# Shaping a nanobody against a DUF2116 zinc-ribbon protein

A binder that covers a surface of mixed greasy and charged side chains must bury the former while leaving the latter with water or a partner. That was the problem posed by this helical site on a DUF2116 family Zn-ribbon domain-containing protein from a Bacteroidales bacterium. All structures and binding effects described here came from computer prediction, not from experiment.

Target sequence: MYKPINPEHQNSHCLECGEPIYGRADKKFCNSGCRNSFHAHLRSEGRQKKHITLNLLAANYGILENLLRIQKTSCPMDSLLDMGFRPEYVTHTAEKRGRHTEYRCFDIAYYISAAKIFNLHRV

Starting nanobody: DVQLQESGGGSVQAGGSLTLSCTASGLLLFLTTMGWYRQAPGKERELIATINYVGVTKYKDSVQGRFIITRDNTGDNTKSTVTLQMNRLKPEDTAVYYCNTRDAITGEETWGQGTRVTVSS

Predicted complex (target, then binder):
């Protein structure tokens, strides 16, 4: 289009670039470029959130894997936390015999008491 | 046993920067938190910054935002290098800086030989 749609009428500001928008009152973007960039930023934010959680799970796994490599099947909770373990990040839980919860980080399973993790093993 | 090798240090004018380095060698370094302490003449040794094996850091309030601790580990857990980037140095930062490791299970500590840092007005 060779002319602005509505050069005197400012309805709102572009959600992406912040510049004034002219035209219909429900218009949210200057152009398709700004709309596409805005949605690309949203997709990138989603990937970052997933990446953060996956990194925390990977860090937990590395700690548990290293403990198994040195044949330690239990560890004081305070020590585990000092290594950087994040007990709130797990891949699976299951209720077991005696009402103990089995926790898993991928293929490594364990149990938690107030003082330690224990019965660390591969599944 | 953990062995520590420190480097860096020296003299700088106020507002300047220095980088300290500490390489730990040994077994089972994934069990360790590493860090830096400092001791000015006539004062007690004080904790400045720590970093655990996965990279979680803690700083003394007086150095927060000026000092940056980082840690690089080998995949076989036999070597870790910790650096302390000290920016906007002040005369009160003058001290001997000691690298430290602490085993998360046993509490056993290993100390470096100390690296002198002097900040002149």
């Amino acid at each position: 289009m060779y002319k602005p749609i509505n050069p005197e009428h400012q309805n709102s500001h572009c959600l992406e670039c912040g510049e004034p928008i002219y035209g219909r009152a429900d218009k949210k973007f200057c152009n398709s470029g700004c709309r596409n960039s805005f949605h690309a930023h949203l997709r990138s934010e989603g990937r970052q959130k997933k990446h953060i959680t996956l990194n925390l799970l990977a860090a937990n796994y590395g700690i548990l894997e290293n403990l198994l490599r040195i044949q330690k099947t239990s560890c004081p909770m305070d020590s585990l936390l000092d290594m950087g373990f994040r007990p709130e990040y797990v891949t699976h839980t299951a209720e077991k015999r005696g009402r103990h919860t089995e926790y898993r980080c991928f293929d490594i399973a364990y149990y938690i008491s107030a003082a330690k993790i224990f019965n660390l093993h591969r599944v | 046993d953990v062995q520590l090798q420190e480097s860096g240090g020296g003299s700088v004018q106020a507002g300047g920067s220095l980088t300290l380095s500490c390489t730990a060698s040994g077994l089972l370094l994934f069990l360790t938190t590493m860090g830096w302490y400092r001791q000015a003449p006539g004062k007690e040794r004080e904790l400045i910054a720590t970093i655990n094996y996965v990279g979680v850091t803690k700083y003394k309030d007086s150095v927060q935002g000026r000092f940056i601790i980082t840690r690089d580990n080998t995949g076989d857990n036999t070597k870790s290098t910790v650096t302390l980037q000290m920016n906007r140095l002040k005369p009160e930062d003058t001290a001997v800086y000691y690298c430290n490791t602490r085993d998360a299970i046993t509490g056993e500590e290993t100390w470096g030989q100390g690296t002198r840092v002097t900040v002149s007005s």

Residues were numbered sequentially along each chain, without an antibody numbering scheme. Each step altered the best design so far, called the reference, and was compared with it. Substitutions were always in the binder.

## Step 1: asparagine 52 to serine, valine 54 to isoleucine

This variant's predicted affinity fell below that of the reference. In CDR2, Asn52 had hydrogen-bonded to the backbone of target Asp82, while Val54 had rested against target Ala59, Ile63 and Gly84. The variant had no reliable binding pose, and the effects of the shorter serine and bulkier isoleucine could not be separated.

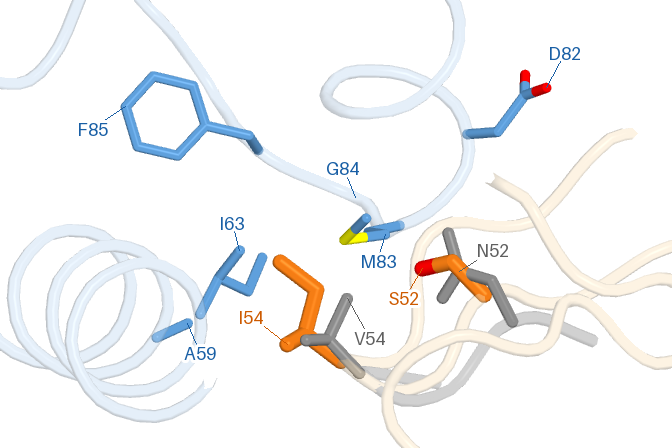
Asparagine 52 to serine and valine 54 to isoleucine near target Ala59, Ile63, Asp82 and Gly84, with old side chains gray, new ones orange and target residues blue. Dashes in these pictures mark polar contacts in a single prediction; some don't hold up in repeat predictions, and the text doesn't count them.

## Step 2: arginine 102 to tyrosine

With tyrosine at this CDR3 position, the binder was predicted to grip the target less well. Arg102 had formed a salt bridge with target Asp82. Tyrosine carries no positive charge to offer that carboxylate, which may explain why no convincing pose emerged.

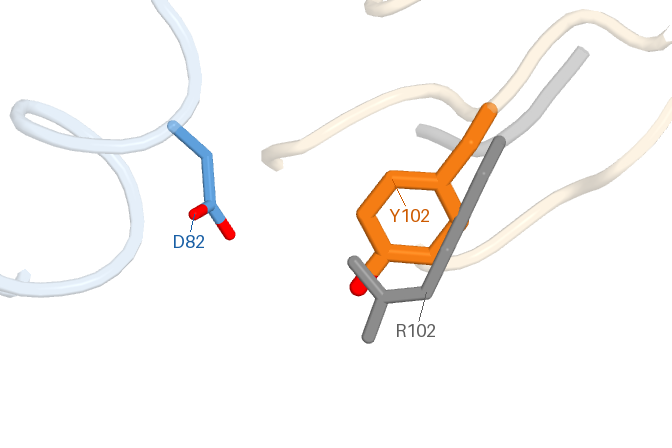
Arginine 102 to tyrosine, beside target Asp82.

## Step 3: valine 54 to isoleucine, arginine 102 to leucine

Modelled recognition of the target was poorer, and the binder's placement was uncertain. Leucine could not sustain the salt bridge to target Asp82, while isoleucine added bulk where valine had met target Ala59, Ile63 and Gly84. The result fitted a need for charge at 102, although either substitution could have contributed.

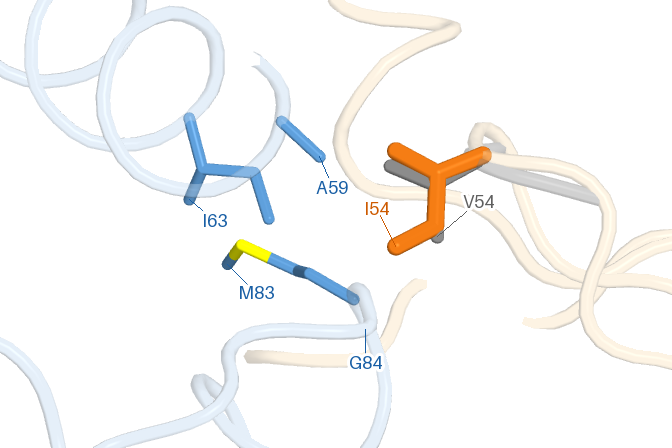
Valine 54 to isoleucine, overlaid on the earlier design's pose, with target Ala59, Ile63, Met83 and Gly84.

## Step 4: alanine 104 to lysine

Lysine here was expected to compromise binding. Ala104, in CDR3, had lain against target Ser79 and hydrogen-bonded to it through its own backbone. The variant could not be placed with confidence, perhaps because so close an approach left little room for a long, charged side chain.

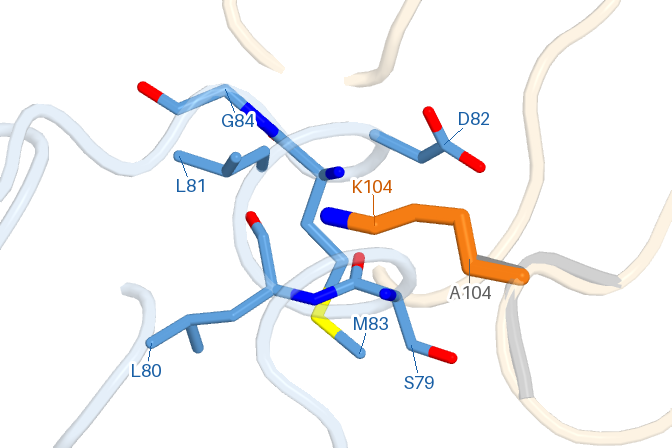
Alanine 104 to lysine, overlaid on the earlier design's pose, near target Ser79, Asp82 and Met83.

## Step 5: threonine 33 to valine, isoleucine 105 to leucine

This variant's computed affinity rose above that of the reference. In CDR1, Thr33 had only grazed target Asp82, whereas Val33, with a methyl replacing the hydroxyl, packed against it. In CDR3, Ile105 had touched target Lys72 and Met83, and Leu105 kept only the methionine contact. A snugger fit around these target residues was a plausible cause, but neither substitution was tested alone. Both were carried forward in the new reference.

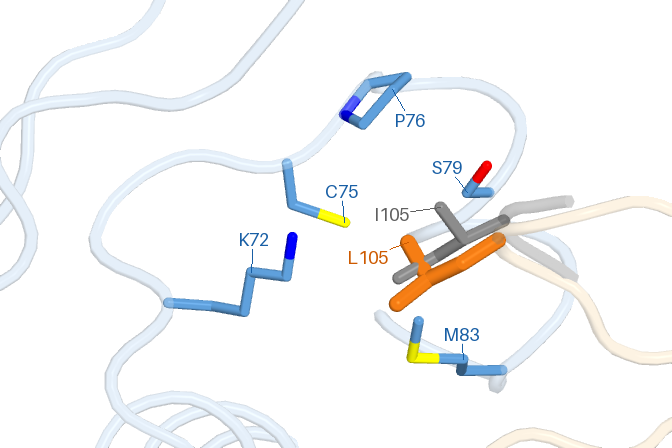
Isoleucine 105 to leucine, with target Lys72, Pro76, Ser79 and Met83.

## Step 6: phenylalanine 30 to leucine

With leucine in this CDR1 position, the binder's predicted grip was much weaker. Phe30 had leaned on target Asn66 and Leu67, and no dependable pose remained without it. Leucine is also hydrophobic, so the ring's size and flat shape probably mattered.

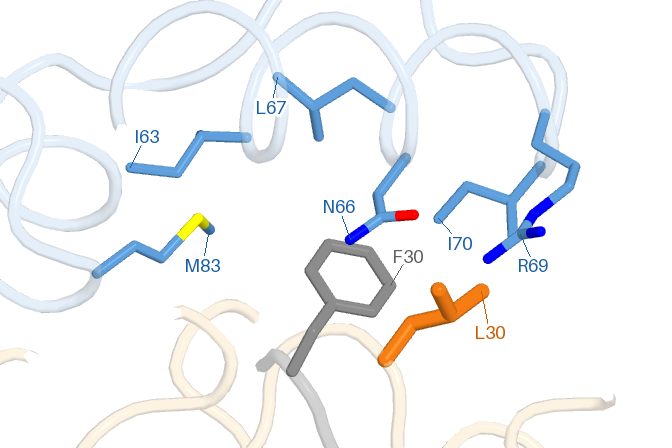
Phenylalanine 30 to leucine, facing target Asn66, Leu67, Ile70 and Met83.

## Step 7: asparagine 52 to isoleucine, alanine 104 to phenylalanine

Recognition of the target was predicted to suffer. Asn52 had bonded to the backbone of target Asp82, Ala104 had sat against target Ser79, and both had touched target Met83. The variant's pose was unresolved. Lost polarity at 52 or crowding at 104 could each have been responsible.

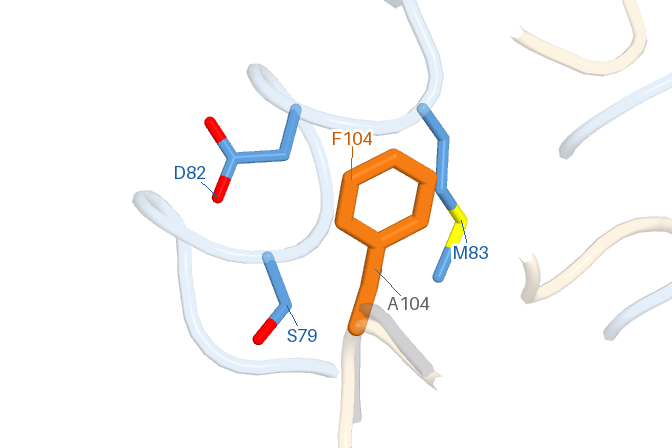
Alanine 104 to phenylalanine, near target Ser79, Asp82 and Met83.

## Step 8: valine 54 to isoleucine, leucine 105 to phenylalanine

Together, these substitutions were expected to impair binding severely. Both enlarged side chains already in contact with the target: Val54 with Ala59, Ile63 and Gly84, and Leu105 with Met83. No credible pose was found, suggesting overpacking at one or both positions.

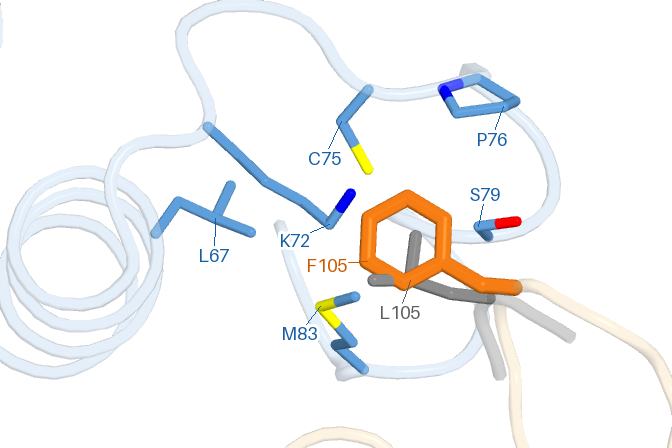
Leucine 105 to phenylalanine, among target Leu67, Lys72, Pro76 and Met83.

## Step 9: leucine 105 to arginine

The arginine variant's predicted affinity sank far below that of the reference, and its position on the target was ill defined. Leu105 had given target Met83 a compact, nonpolar neighbour. Arginine was probably too long and too costly to strip of water there.

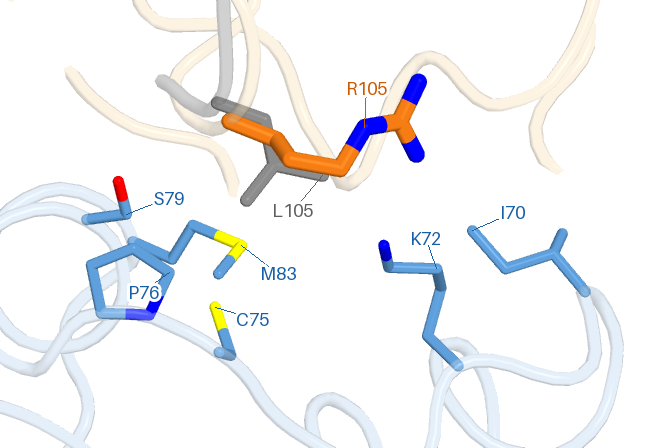
Leucine 105 to arginine, with target Ile70, Lys72, Pro76 and Met83.

## Step 10: valine 56 to threonine

With threonine in this CDR2 position, the binder gripped the target better in the model. Neither residue made a persistent target contact, so the contacts did not explain the gain. Thr56 joined the reference.

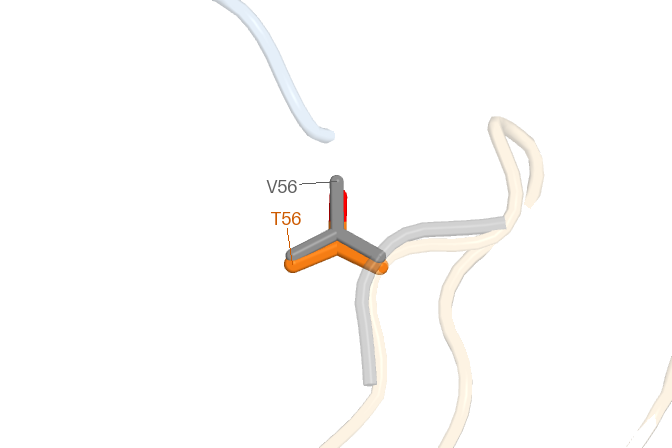
Valine 56 to threonine, with no target residue near enough to draw.

## Step 11: asparagine 52 to aspartate

Predicted recognition stayed essentially intact. Asp52 kept the packing against target Met83 but lost the hydrogen bond to the backbone of target Asp82. Aspartate resembles asparagine in shape yet lacks its donor group, so shape may have counted for more than that bond. The reference retained Asn52.

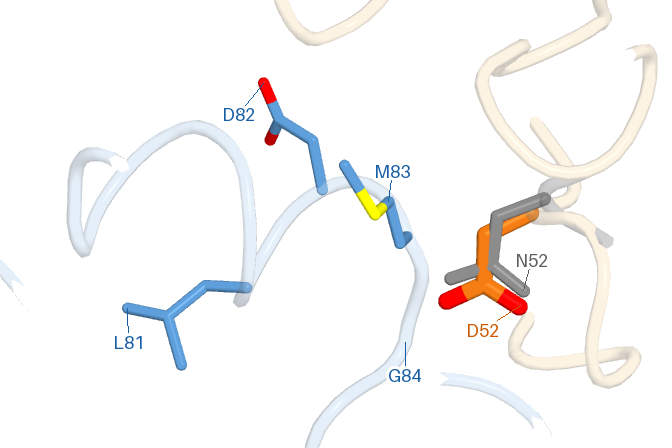
Asparagine 52 to aspartate, near target Leu81, Asp82, Met83 and Gly84.

## Step 12: leucine 28 to glutamate

This CDR1 substitution was expected to improve binding. Leu28 had packed against target Ile70. Glu28 preserved that contact and added a salt bridge to target Arg69. Its carbon stem and charged tip apparently suited a spot where a greasy residue adjoined a basic one, and it was carried forward.

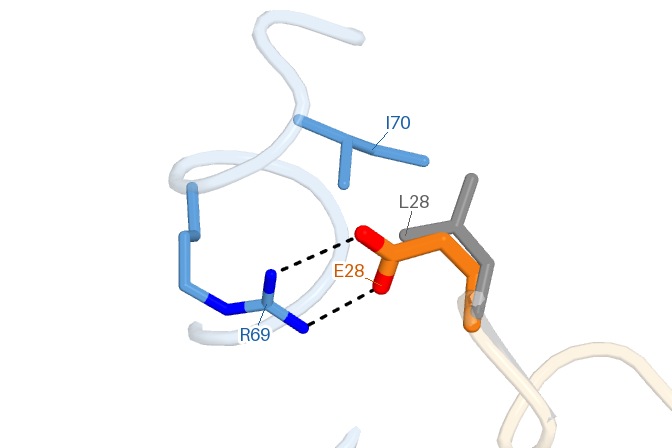
Leucine 28 to glutamate, beside target Arg69 and Ile70.

## Step 13: threonine 57 to alanine

The alanine variant's computed affinity stayed about level with the reference. Neither side chain at this CDR2 position consistently touched the target. Nearby, binder Asn52 lost its hydrogen bond to target Asp82, again suggesting that this bond was dispensable. Thr57 was kept.

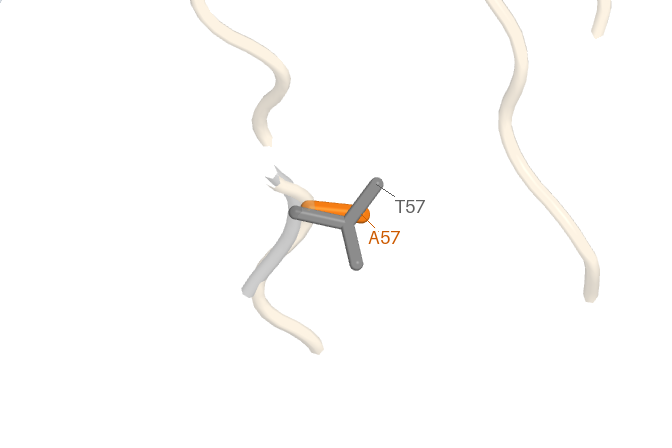
Threonine 57 to alanine, with no target residue within drawing range.

## Step 14: valine 54 to phenylalanine

With phenylalanine here, the binder was predicted to hold the target far less well, and no trustworthy pose emerged. Valine had nestled against target Ala59, Ile63 and Gly84, a space probably too tight for a ring. This isolated substitution agreed with the losses in all the paired variants containing Ile54, without proving isoleucine responsible for them.

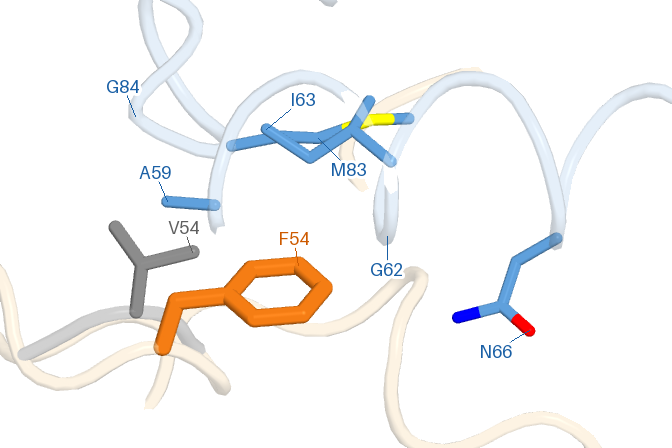
Valine 54 to phenylalanine, facing target Ala59, Gly62, Ile63 and Gly84.

## Step 15: phenylalanine 30 to leucine

Modelled recognition was much poorer, as in step 6. In this reference, Phe30 had spanned target Asn66, Leu67, Ile70 and Met83, and leucine again yielded no dependable pose. The gains made elsewhere apparently could not compensate for losing the ring.

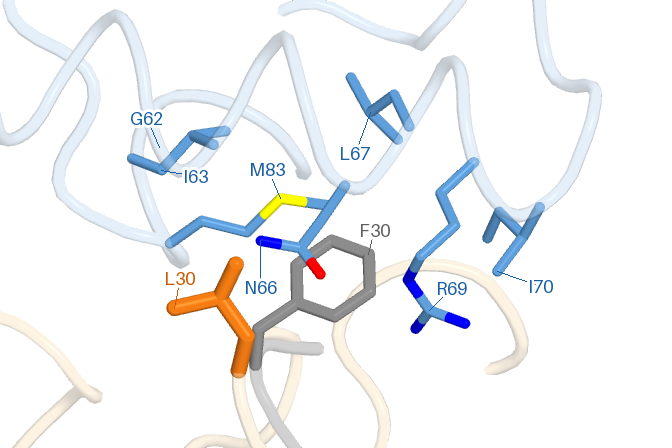
Phenylalanine 30 to leucine, with target Ile63, Asn66, Leu67, Ile70 and Met83.

## What this target wants from a binder

The best design came from step 12 and combined Glu28, Val33, Thr56 and Leu105. Its interface was modelled with confidence, and it was predicted to bind far better than the starting nanobody.

Final nanobody: DVQLQESGGGSVQAGGSLTLSCTASGLELFLTVMGWYRQAPGKERELIATINYVGTTKYKDSVQGRFIITRDNTGDNTKSTVTLQMNRLKPEDTAVYYCNTRDALTGEETWGQGTRVTVSS

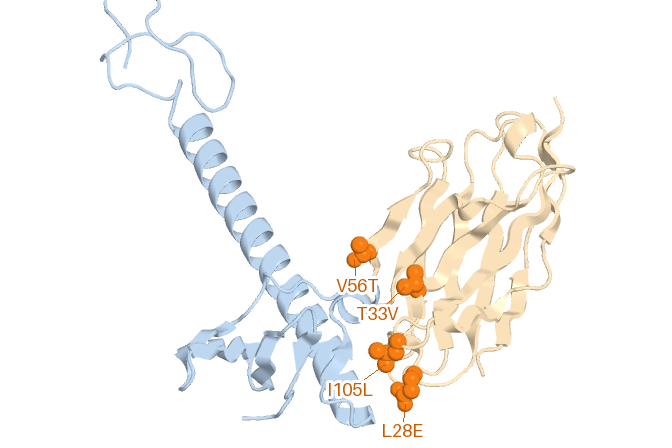
The final complex, with the target pale blue, the binder pale orange and side chains that differ from the start shown as orange spheres.

The predictions favored a closely fitted hydrophobic centre. Binder Phe30 supplied a ring over target Leu67 and Ile70, and joined binder Leu31 and Leu105 around target Met83. Compact side chains suited binder positions 54, against target Ala59, Ile63 and Gly84, and 104, against target Ser79.

Around that centre, the predictions favored complementary charges: binder Glu28 for target Arg69, and binder Arg102 for target Asp82, with binder Val33 packed alongside. Position 52 accepted asparagine or aspartate, and threonine was preferred at 56 for reasons that remained unclear. Framework Asn77 hydrogen-bonded to target Asn66 but was never varied.

The changes to avoid, according to the predictions, were replacing the ring at 30 with leucine, removing the charge at 102, adding bulk at 54, and putting long, positively charged side chains at 104 or 105.